Target, a PPC domain-containing protein from Archaea: MTAAELDLGRNFVIRAEHDSDIIQYIIKFAEDNEIEIGTFMAIGALKNAKLGFYNQKEHEYQEMEIASPHEIASCLGNISLKDKKPFVHAHAVLADESGETRAGHLIGGTVFAAEIHLRELKGPKLERKHDDVTDLSLWKME

Starting nanobody: QVQLQESGGGLVQAGGSLRLSCAASGSSSTFEEMGWYRQAPGKQREFVAISYGDYRFYAGSVKGRFTISRDNAKNTVYLQMNSLEPEDTAVYYCNVLYGLVEYWGQGTQVTVSA

A model of the two together, with the target as the first chain:
């Protein structure tokens, strides 16, 4: 079985701090509020960002620098545990002033304004472990 | 390919100090998370400290005695270990998390004698 059934926990609406890193902010929020499992979505704008693309042959990330203001057209992510600590995994679609988009694994980004809806989930711990096939830290589903 | 090299381990008397360092090579990128884990003989590897941007996390057993810092320009993370106790004896491993990929160093031995 590759799925786990969980219950609903708390819901949060969050306005991320201006000039914070959006990923670091969510990790800190999860730690401060003892959130071990969750999903979130974010919209807003970043002053800059870094996106990643996982090379499936070489098993390594290629990085894309976003050095200018971009709209967060979408940002979807989850929270789980890695070595008993909150781990945030997010992807984003970012749009520049012309509407041209870049997308990928959201490594980080400096918040101009970001509004986040976070849904806590409750149940058995959801741990990330190394996966031999992909070399990624994925949910251990046993 | 990212490679991690630890240094600074050794033998020290209880109450003493050591500073570990770990340099990451094979990438010019700043990593999301750099940190330290340790494994004593016959024990499971355990979390010690991590640095994630401006945020620092510590295991309860080392809080107040150990300080993690990093130099992003050098892709290097440090662990200042003060007030060392025999229970801190372990192989200390550098860990880097980049996206969903985890990298580990070879480890450096820290031995704290009574």
């Amino acid at each position: 079985m590759t799925a786990a059934e969980l219950d609903l926990g708390r819901n949060f609406v969050i306005r991320a701090e201006h000039d914070s890193d959006i990923i670091q902010y969510i990790i800190k929020f999860a730690e401060d509020n003892e959130i071990e499992i969750g999903t979130f979505m974010a919209i807003g704008a970043l002053k800059n960002a870094k996106l990643g693309f996982y090379n499936q042959k070489e098993h390594e990330y290629q990085e894309m620098e976003i050095a200018s203001p971009h709209e967060i057209a979408s940002c979807l992510g989850n929270i789980s545990l890695k070595d008993k600590k909150p781990f945030v995994h997010a992807h984003a679609v970012l749009a520049d002033e012309s509407g041209e988009t870049r997308a990928g694994h959201l490594i980080g980004g400096t918040v101009f304004a970001a509004e986040i809806h976070l849904r806590e989930l409750k149940g058995p711990k959801l741990e990330r472990k190394h996966d031999d096939v992909t070399d990624l830290s994925l949910w251990k589903m046993e | 390919q990212v490679q991690l090299q630890e240094s600074g381990g050794g033998l020290v008397q209880a109450g003493g100090s050591l500073r570990l360092s770990c340099a990451a090579s094979g990438s010019s990128s700043t990593f999301e998370e750099m940190g330290w884990y340790r494994q004593a003989p016959g024990k499971q590897r355990e979390f010690v400290a991590i640095s994630y941007g401006d945020y620092r996390f510590y295991a309860g057993s080392v809080k107040g005695r150990f300080t993690i810092s990093r130099d992003n320009a050098k892709n290097t993370v440090y662990l200042q270990m003060n007030s060392l106790e025999p229970e801190d004896t372990a192989v200390y491993y550098c860990n880097v998390l980049y996206g969903l990929v985890e990298y580990w160093g070879q480890g450096t031995q820290v031995t704290v004698s009574a």

The site spanned a target helix bearing Gln24, Ile27, Lys28 and Glu31, an adjacent stretch from Lys82 to Phe87, and a strand surface including Tyr54, Tyr61, Glu63, His89 and Ile107. The binder's CDR2 lay against the helix, its framework met target Asp83 and Lys85, and CDR3 covered the strands, with CDR1 alongside. Residues are numbered sequentially along each chain, not by an antibody scheme, and all substitutions are in the binder.

Every structure was modelled, and every statement about binding rests on a computed assessment of the interface, not an experiment. Each mutant was made from and compared with the template, the best design up to that point.

S29G+F57G was predicted to be very harmful. Binder Ser29 had hydrogen-bonded to target Glu63, and Phe57 had rested against Glu31 on the helix. The mutant could not be placed reliably on the target. Glycine offers neither a hydroxyl nor a ring and loosens the backbone, so either substitution could have been responsible.

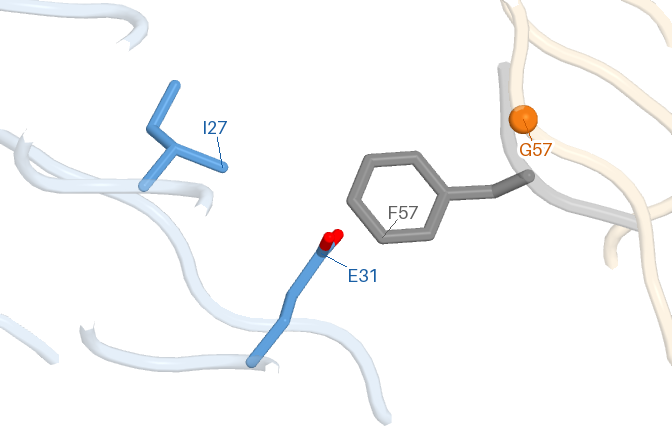
F57G is shown with target Ile27 and Glu31, with the old side chain in gray, the new one in orange and target residues in blue. Here and below, any dashes link polar atoms that lie close in one sampled model; some don't hold up in repeat predictions, and the text doesn't count them.

E32I+L100T was also predicted to be very harmful, and gave no trustworthy binding geometry. Binder Glu32 had touched target Ile107, while Leu100 had nestled among Phe87, His89 and Leu136, its backbone bonded to Tyr61 and Ser137. A shorter, more polar threonine plausibly filled that pocket poorly, although its effect was not isolated.

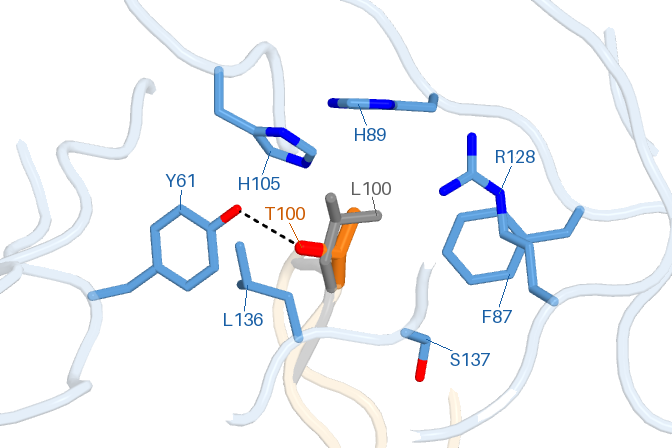
L100T is shown with target Tyr61, Phe87, His89, Leu136 and Ser137.

S29M+Y52R+V101R was predicted to be helpful and became the template. Binder Met29 traded serine's bond to target Glu63 for packing against Tyr61. Arg52 kept tyrosine's contacts with Gln24 and Ile27 but not Ile23. Arg101 retained valine's contacts with target Tyr54 and Tyr61, reached Asp135 and hydrogen-bonded to the His59 backbone, while binder Tyr103 engaged target Glu60. Arginine's long stem and charged tip appeared to suit this aromatic, acidic patch, but the gain belonged to the combination.

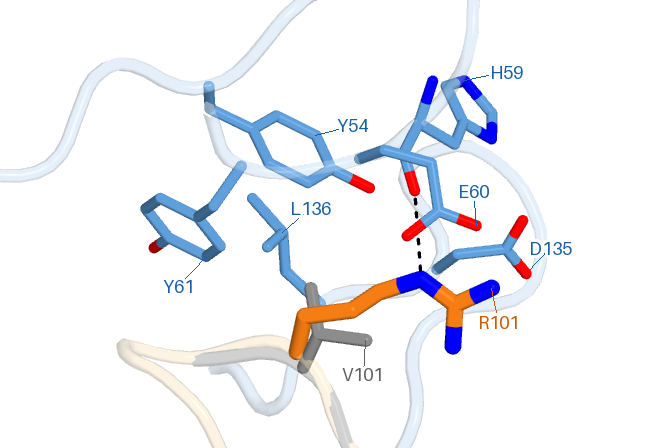
V101R is shown with target Tyr54, His59, Glu60, Tyr61 and Asp135.

The prediction for E32D+R101V was harmful. The shorter binder Asp32 only grazed target Ile107. Restoring Val101 preserved packing against target Tyr54 and Tyr61 but gave up His59 and Asp135, and binder Tyr103 left target Glu60. Binder Leu100 regained a backbone hydrogen bond to target Ser137 that the preceding mutant had lost, apparently without compensating.

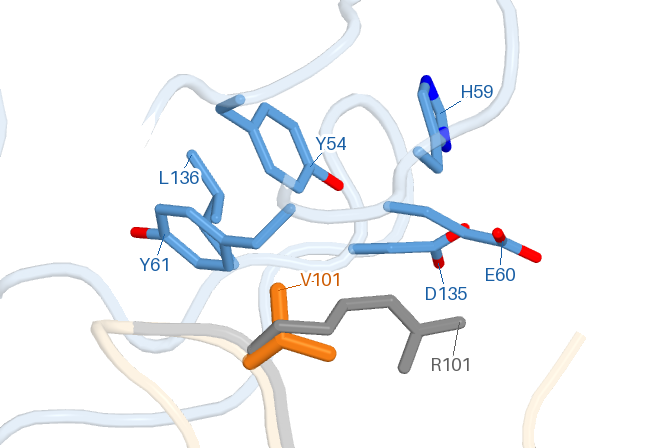
R101V is shown with target Tyr54, His59, Glu60, Tyr61 and Asp135.

E32P+Y55I, predicted to be helpful, was carried forward. Binder Pro32 maintained the contact with target Ile107 without placing a charge beside that nonpolar residue. Ile55 kept tyrosine's contacts with target Gln24 and Lys28 and added Ile27, suggesting that a compact branched side chain fitted the helix well. Binder Asp54 also recovered a backbone hydrogen bond to target Gln24, and Arg101 formed a salt bridge with Glu60.

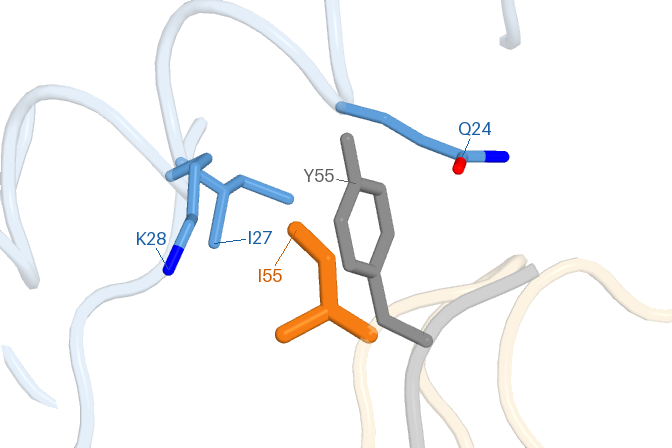
Y55I is shown with target Gln24, Ile27 and Lys28.

For D54Q+L100F, the predicted effect was strongly harmful. Binder Gln54 preserved the backbone bond to target Gln24, and Phe100 kept all of leucine's contacts, including His105, while adding Arg128. The contacts therefore did not explain the decline. A rigid ring may have strained a pocket suited to leucine, but the glutamine could also have contributed.

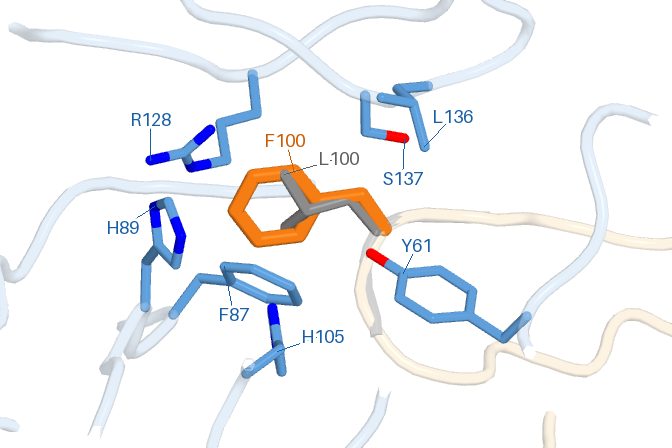
L100F is shown with target Phe87, His89, His105, Arg128 and Leu136.

I55L+R101Y was predicted to be harmful. Binder Leu55 touched only target Lys28, losing Gln24 and Ile27. Tyr101 still lay against target Tyr54, Tyr61 and Asp135, but lacked arginine's bond to His59 and salt bridge with Glu60. Binder Tyr103 again left target Glu60, and Asp54 lost its bond to Gln24. New contacts between binder Thr30 and target Lys50 evidently did not offset these losses.

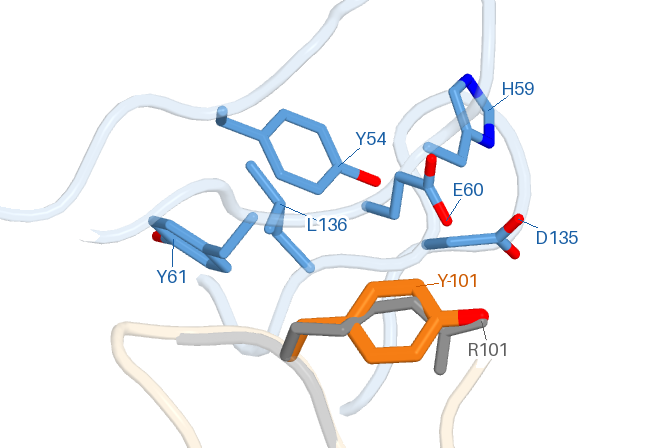
R101Y is shown with target Tyr54, His59, Glu60, Tyr61 and Asp135.

D54G+R56I was predicted to help and replaced the template. Binder Gly54 only brushed target Gln24, and the backbone hydrogen bond passed to Gly53. Position 56 made no persistent contact as either arginine or isoleucine. Binder Arg52 moved away from target Ile27, meeting Lys82 and forming a salt bridge with Asp83, while Glu102 lost a bond to Ser137. The benefit may have been indirect, with glycine allowing CDR2 to settle differently.

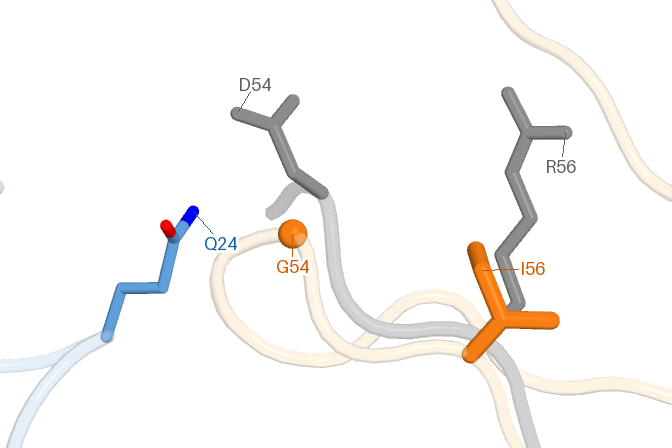
D54G+R56I is shown with target Gln24.

Y98L+E102Q came out as harmful in the prediction. Binder Leu98 retained tyrosine's packing against target Tyr61, Glu63 and Ile107 but could not hydrogen-bond to Glu63. Gln102 replaced the salt bridge to target Lys82 with neutral hydrogen bonds to Lys82 and Ser137. Binder Leu100 also lost target His105, and Arg101 its salt bridge with Glu60, suggesting a disturbance across CDR3.

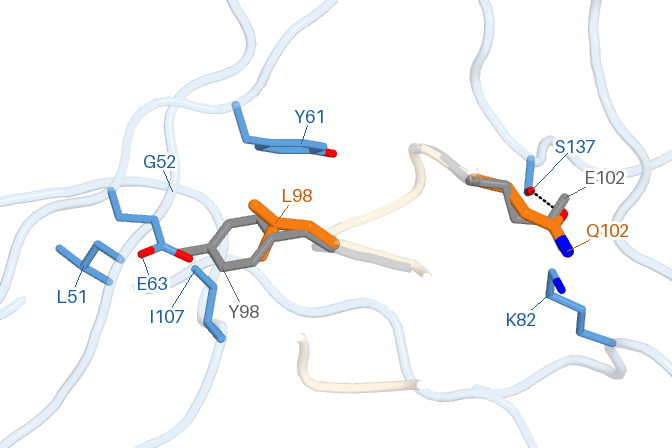
Y98L+E102Q is shown with target Tyr61, Glu63, Lys82, Ile107 and Ser137.

P32A+Y98R+R101K was likewise predicted to be harmful. Binder Ala32 and Arg98 both lost target Ile107, although Arg98 formed a salt bridge with Glu63 and bonded to the Tyr61 backbone. Lys101 kept the His59 bond and paired with target Glu60 and Asp135, but no longer lay against Tyr61. Binder Thr30 gained bonds to target Lys50 and Glu63 as Met29 left Glu63. Added polar contacts seemed a poor exchange for nonpolar packing.

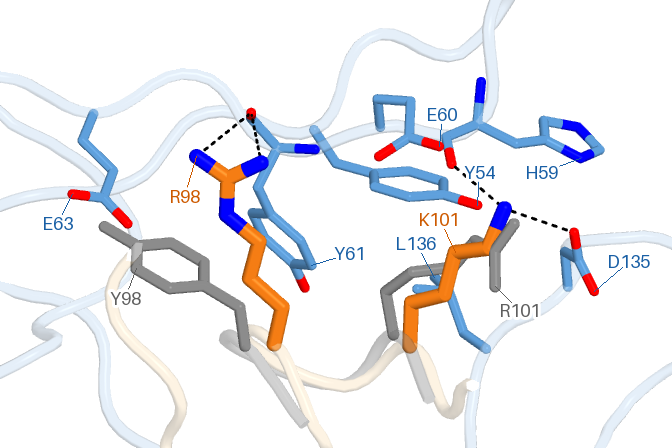
R101K and Y98R are shown with target Tyr54, His59, Glu60, Tyr61, Glu63 and Asp135.

R52N+I55L+Y103K had a harmful predicted effect. Binder Arg52 had hydrogen-bonded to the backbone of target Lys82, Lys85 and Pro86, touched Phe87 and paired with Asp83. The short Asn52 did none of this, merely skimming Gln24 and Ile27. Leu55 kept isoleucine's helix contacts, and Lys103 swapped tyrosine's packing and hydrogen bond at target Glu60 for a salt bridge. Binder Pro32 also lost target Ile107, but the arginine network was the most conspicuous loss.

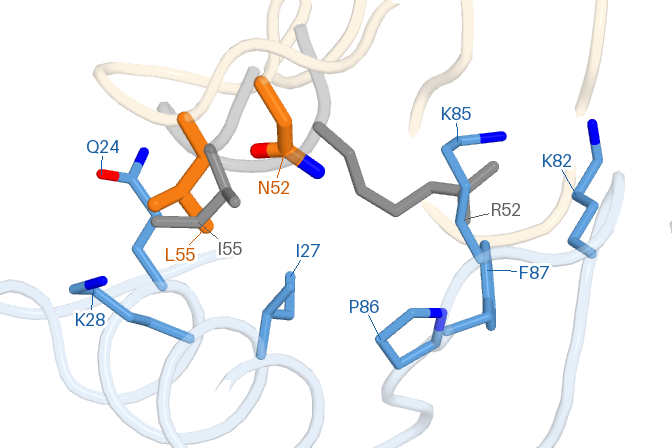
R52N and I55L are shown with target Gln24, Ile27, Lys28, Lys82, Lys85, Pro86 and Phe87.

Y98F+R101V was predicted to be harmful. Binder Phe98 preserved the ring's packing and added target Lys50, but lacked the hydroxyl that bonded to Glu63. Val101 again surrendered target His59, Glu60 and Asp135, and binder Tyr103 disengaged from Glu60. Tyr103 had now held that contact with arginine or lysine at 101, but not valine or tyrosine, suggesting that a long cationic neighbor helped position it.

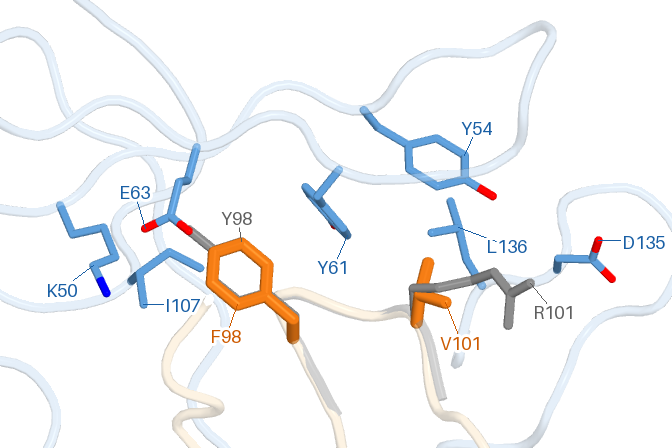
R101V and Y98F are shown with target Lys50, Tyr54, Tyr61, Glu63, Ile107 and Asp135.

With R52N+Y103N, the prediction was again harmful. Binder Asn52 failed to reach the target backbone around Lys82 to Pro86, and Asn103 made no lasting contact in place of tyrosine's with Glu60. Binder Gly53 lost its bond to target Gln24, and Glu102 came close to the similarly charged Asp83. Both asparagines appeared too short for their predecessors' roles.

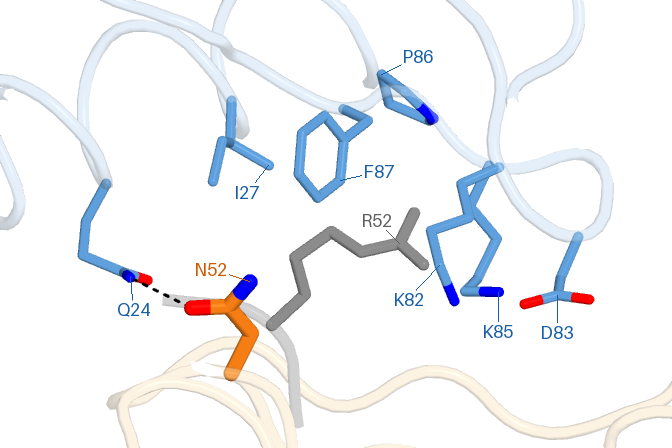
R52N is shown with target Gln24, Ile27, Lys82, Asp83, Lys85, Pro86 and Phe87.

E33D+L97G was predicted to be helpful and was adopted as the template. Binder Glu33 had sat near the negatively charged target Asp83, whereas Asp33 avoided it and lightly touched Phe87. Gly97 gave up leucine's packing against target Lys82 and Phe87. Binder Phe57 gained target Ile27, while Ile50 and Arg52 lost their interactions with Asp83. Relief of charge repulsion or a freer CDR3 might have outweighed the lost contacts, but the two substitutions were not separated.

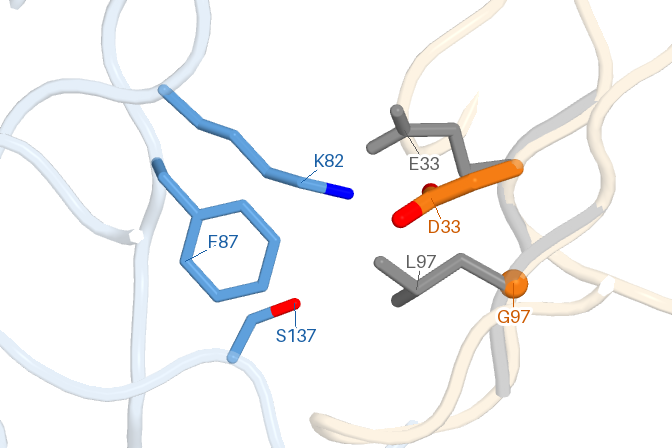
L97G and E33D are shown with target Lys82, Phe87 and Ser137.

I55L+Y98R was predicted to do substantial harm. Binder Leu55 touched the same helix residues as isoleucine. Arg98 formed a salt bridge with target Glu63 and kept Ile107, but lost Tyr61. Binder Leu100 also left target His105, and Arg101 lost its salt bridge with Glu60. In neither mutant containing it had Arg98 reproduced tyrosine's packing against both Tyr61 and Ile107.

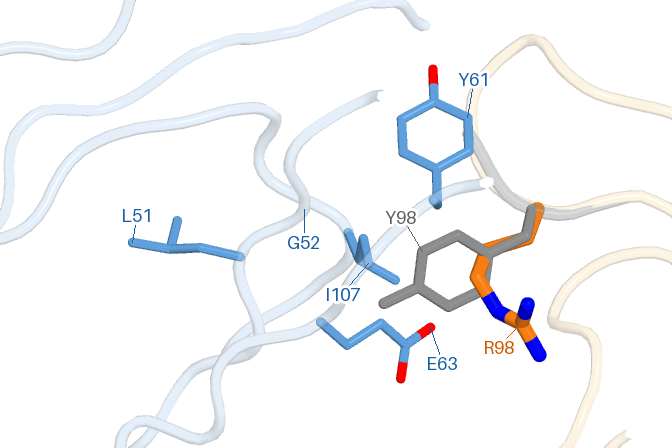
Y98R is shown with target Tyr61, Glu63 and Ile107.

F57Y+G99S was predicted to be very harmful. Binder Tyr57 gained a hydrogen bond to target Glu31 and kept Lys85, but lost phenylalanine's contacts with Ile27 and Pro86. Gly99 had sat lightly against target Tyr61, Phe87, His105 and Ile107, and Ser99 bonded to Tyr61 and His105. Binder Gly53 and Ile55 both lost target Gln24, although Arg52 regained Asp83. Either new hydroxyl may have crowded a close fit and shifted the binder.

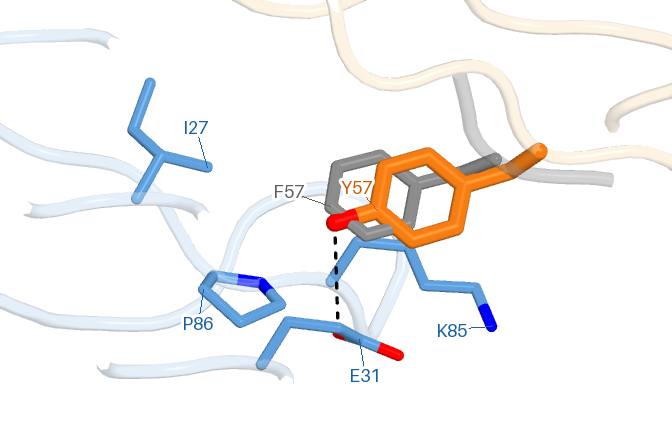
F57Y is shown with target Ile27, Glu31, Lys85 and Pro86.

Y98H+E102W also had a strongly harmful predicted effect. Binder His98 retained tyrosine's contacts, including the hydrogen bond to target Glu63, so that bond alone did not secure a good outcome. Trp102 lay against target Lys82 and Phe87 but forfeited the salt bridge. As with E102Q, loss of the charge came with binder Leu100 leaving target His105 and Arg101 losing its pairing with Glu60, though both mutants also altered position 98.

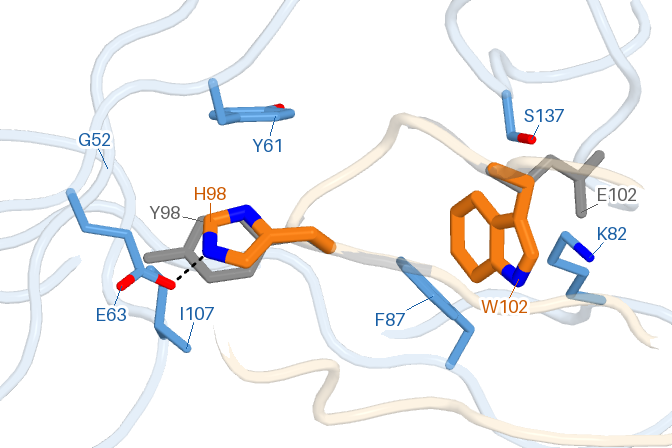
Y98H+E102W is shown with target Tyr61, Glu63, Lys82, Phe87 and Ile107.

R52L+I55L+Y58V was predicted to be harmful. Binder Leu52 could not donate arginine's hydrogen bonds to the target backbone and made only glancing contact with Gln24, Ile27 and Pro86. Leu55 lost target Gln24, Val58 lost tyrosine's marginal contact with Lys85, and binder Phe57 left Ile27. A nonpolar residue at 52 thus seemed no better a replacement than a short polar one.

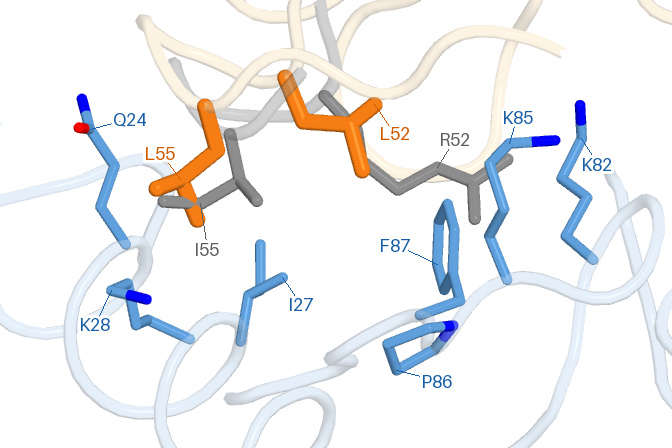
R52L and I55L are shown with target Gln24, Ile27, Lys28, Lys82, Lys85, Pro86 and Phe87.

The best design was the template produced by E33D+L97G, carrying S29M+E32P+E33D+Y52R+D54G+Y55I+R56I+L97G+V101R in all. It was predicted to bind far better than the starting nanobody, through a confidently modelled interface.

Final sequence: QVQLQESGGGLVQAGGSLRLSCAASGSSMTFPDMGWYRQAPGKQREFVAISRGGIIFYAGSVKGRFTISRDNAKNTVYLQMNSLEPEDTAVYYCNVGYGLREYWGQGTQVTVSA

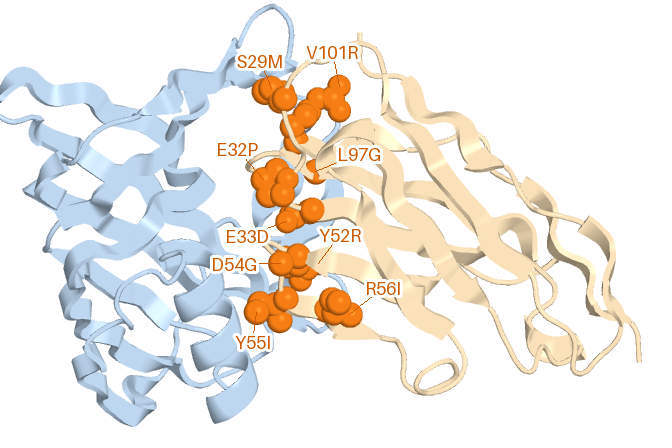
The whole final complex is shown with the target in pale blue, the binder in pale orange and side chains that differ from the start as orange spheres.

Because substitutions were always made in combination, preferences at single positions remained inferences. In CDR3, the predictions favored Tyr98 spanning target Tyr61, Glu63 and Ile107, glycine at 99, and Leu100 in the pocket of Phe87, His89, His105 and Leu136, with its backbone bonded to Tyr61 and Ser137. They also favored Arg101, combining aromatic packing with polar bonds to target His59 and Glu60, an acidic residue at 102 opposite Lys82, and Tyr103 against Glu60.

In CDR2, the favored arrangement had Arg52 reaching the target backbone at Lys82, Lys85 and Pro86, a flexible Gly53 and Gly54 turn by Gln24, and nonpolar Ile55 and Phe57 on the helix around Ile27. Binder Met29 and Pro32 added packing against target Tyr61 and Ile107, and framework Tyr37 and Phe47 met Asp83. The predictions argued against mutants that shortened or neutralized either arginine, replaced Tyr98, resized Leu100, put leucine at 55 or removed the charge at 102, and against those that bought new polar bonds at the cost of close nonpolar packing.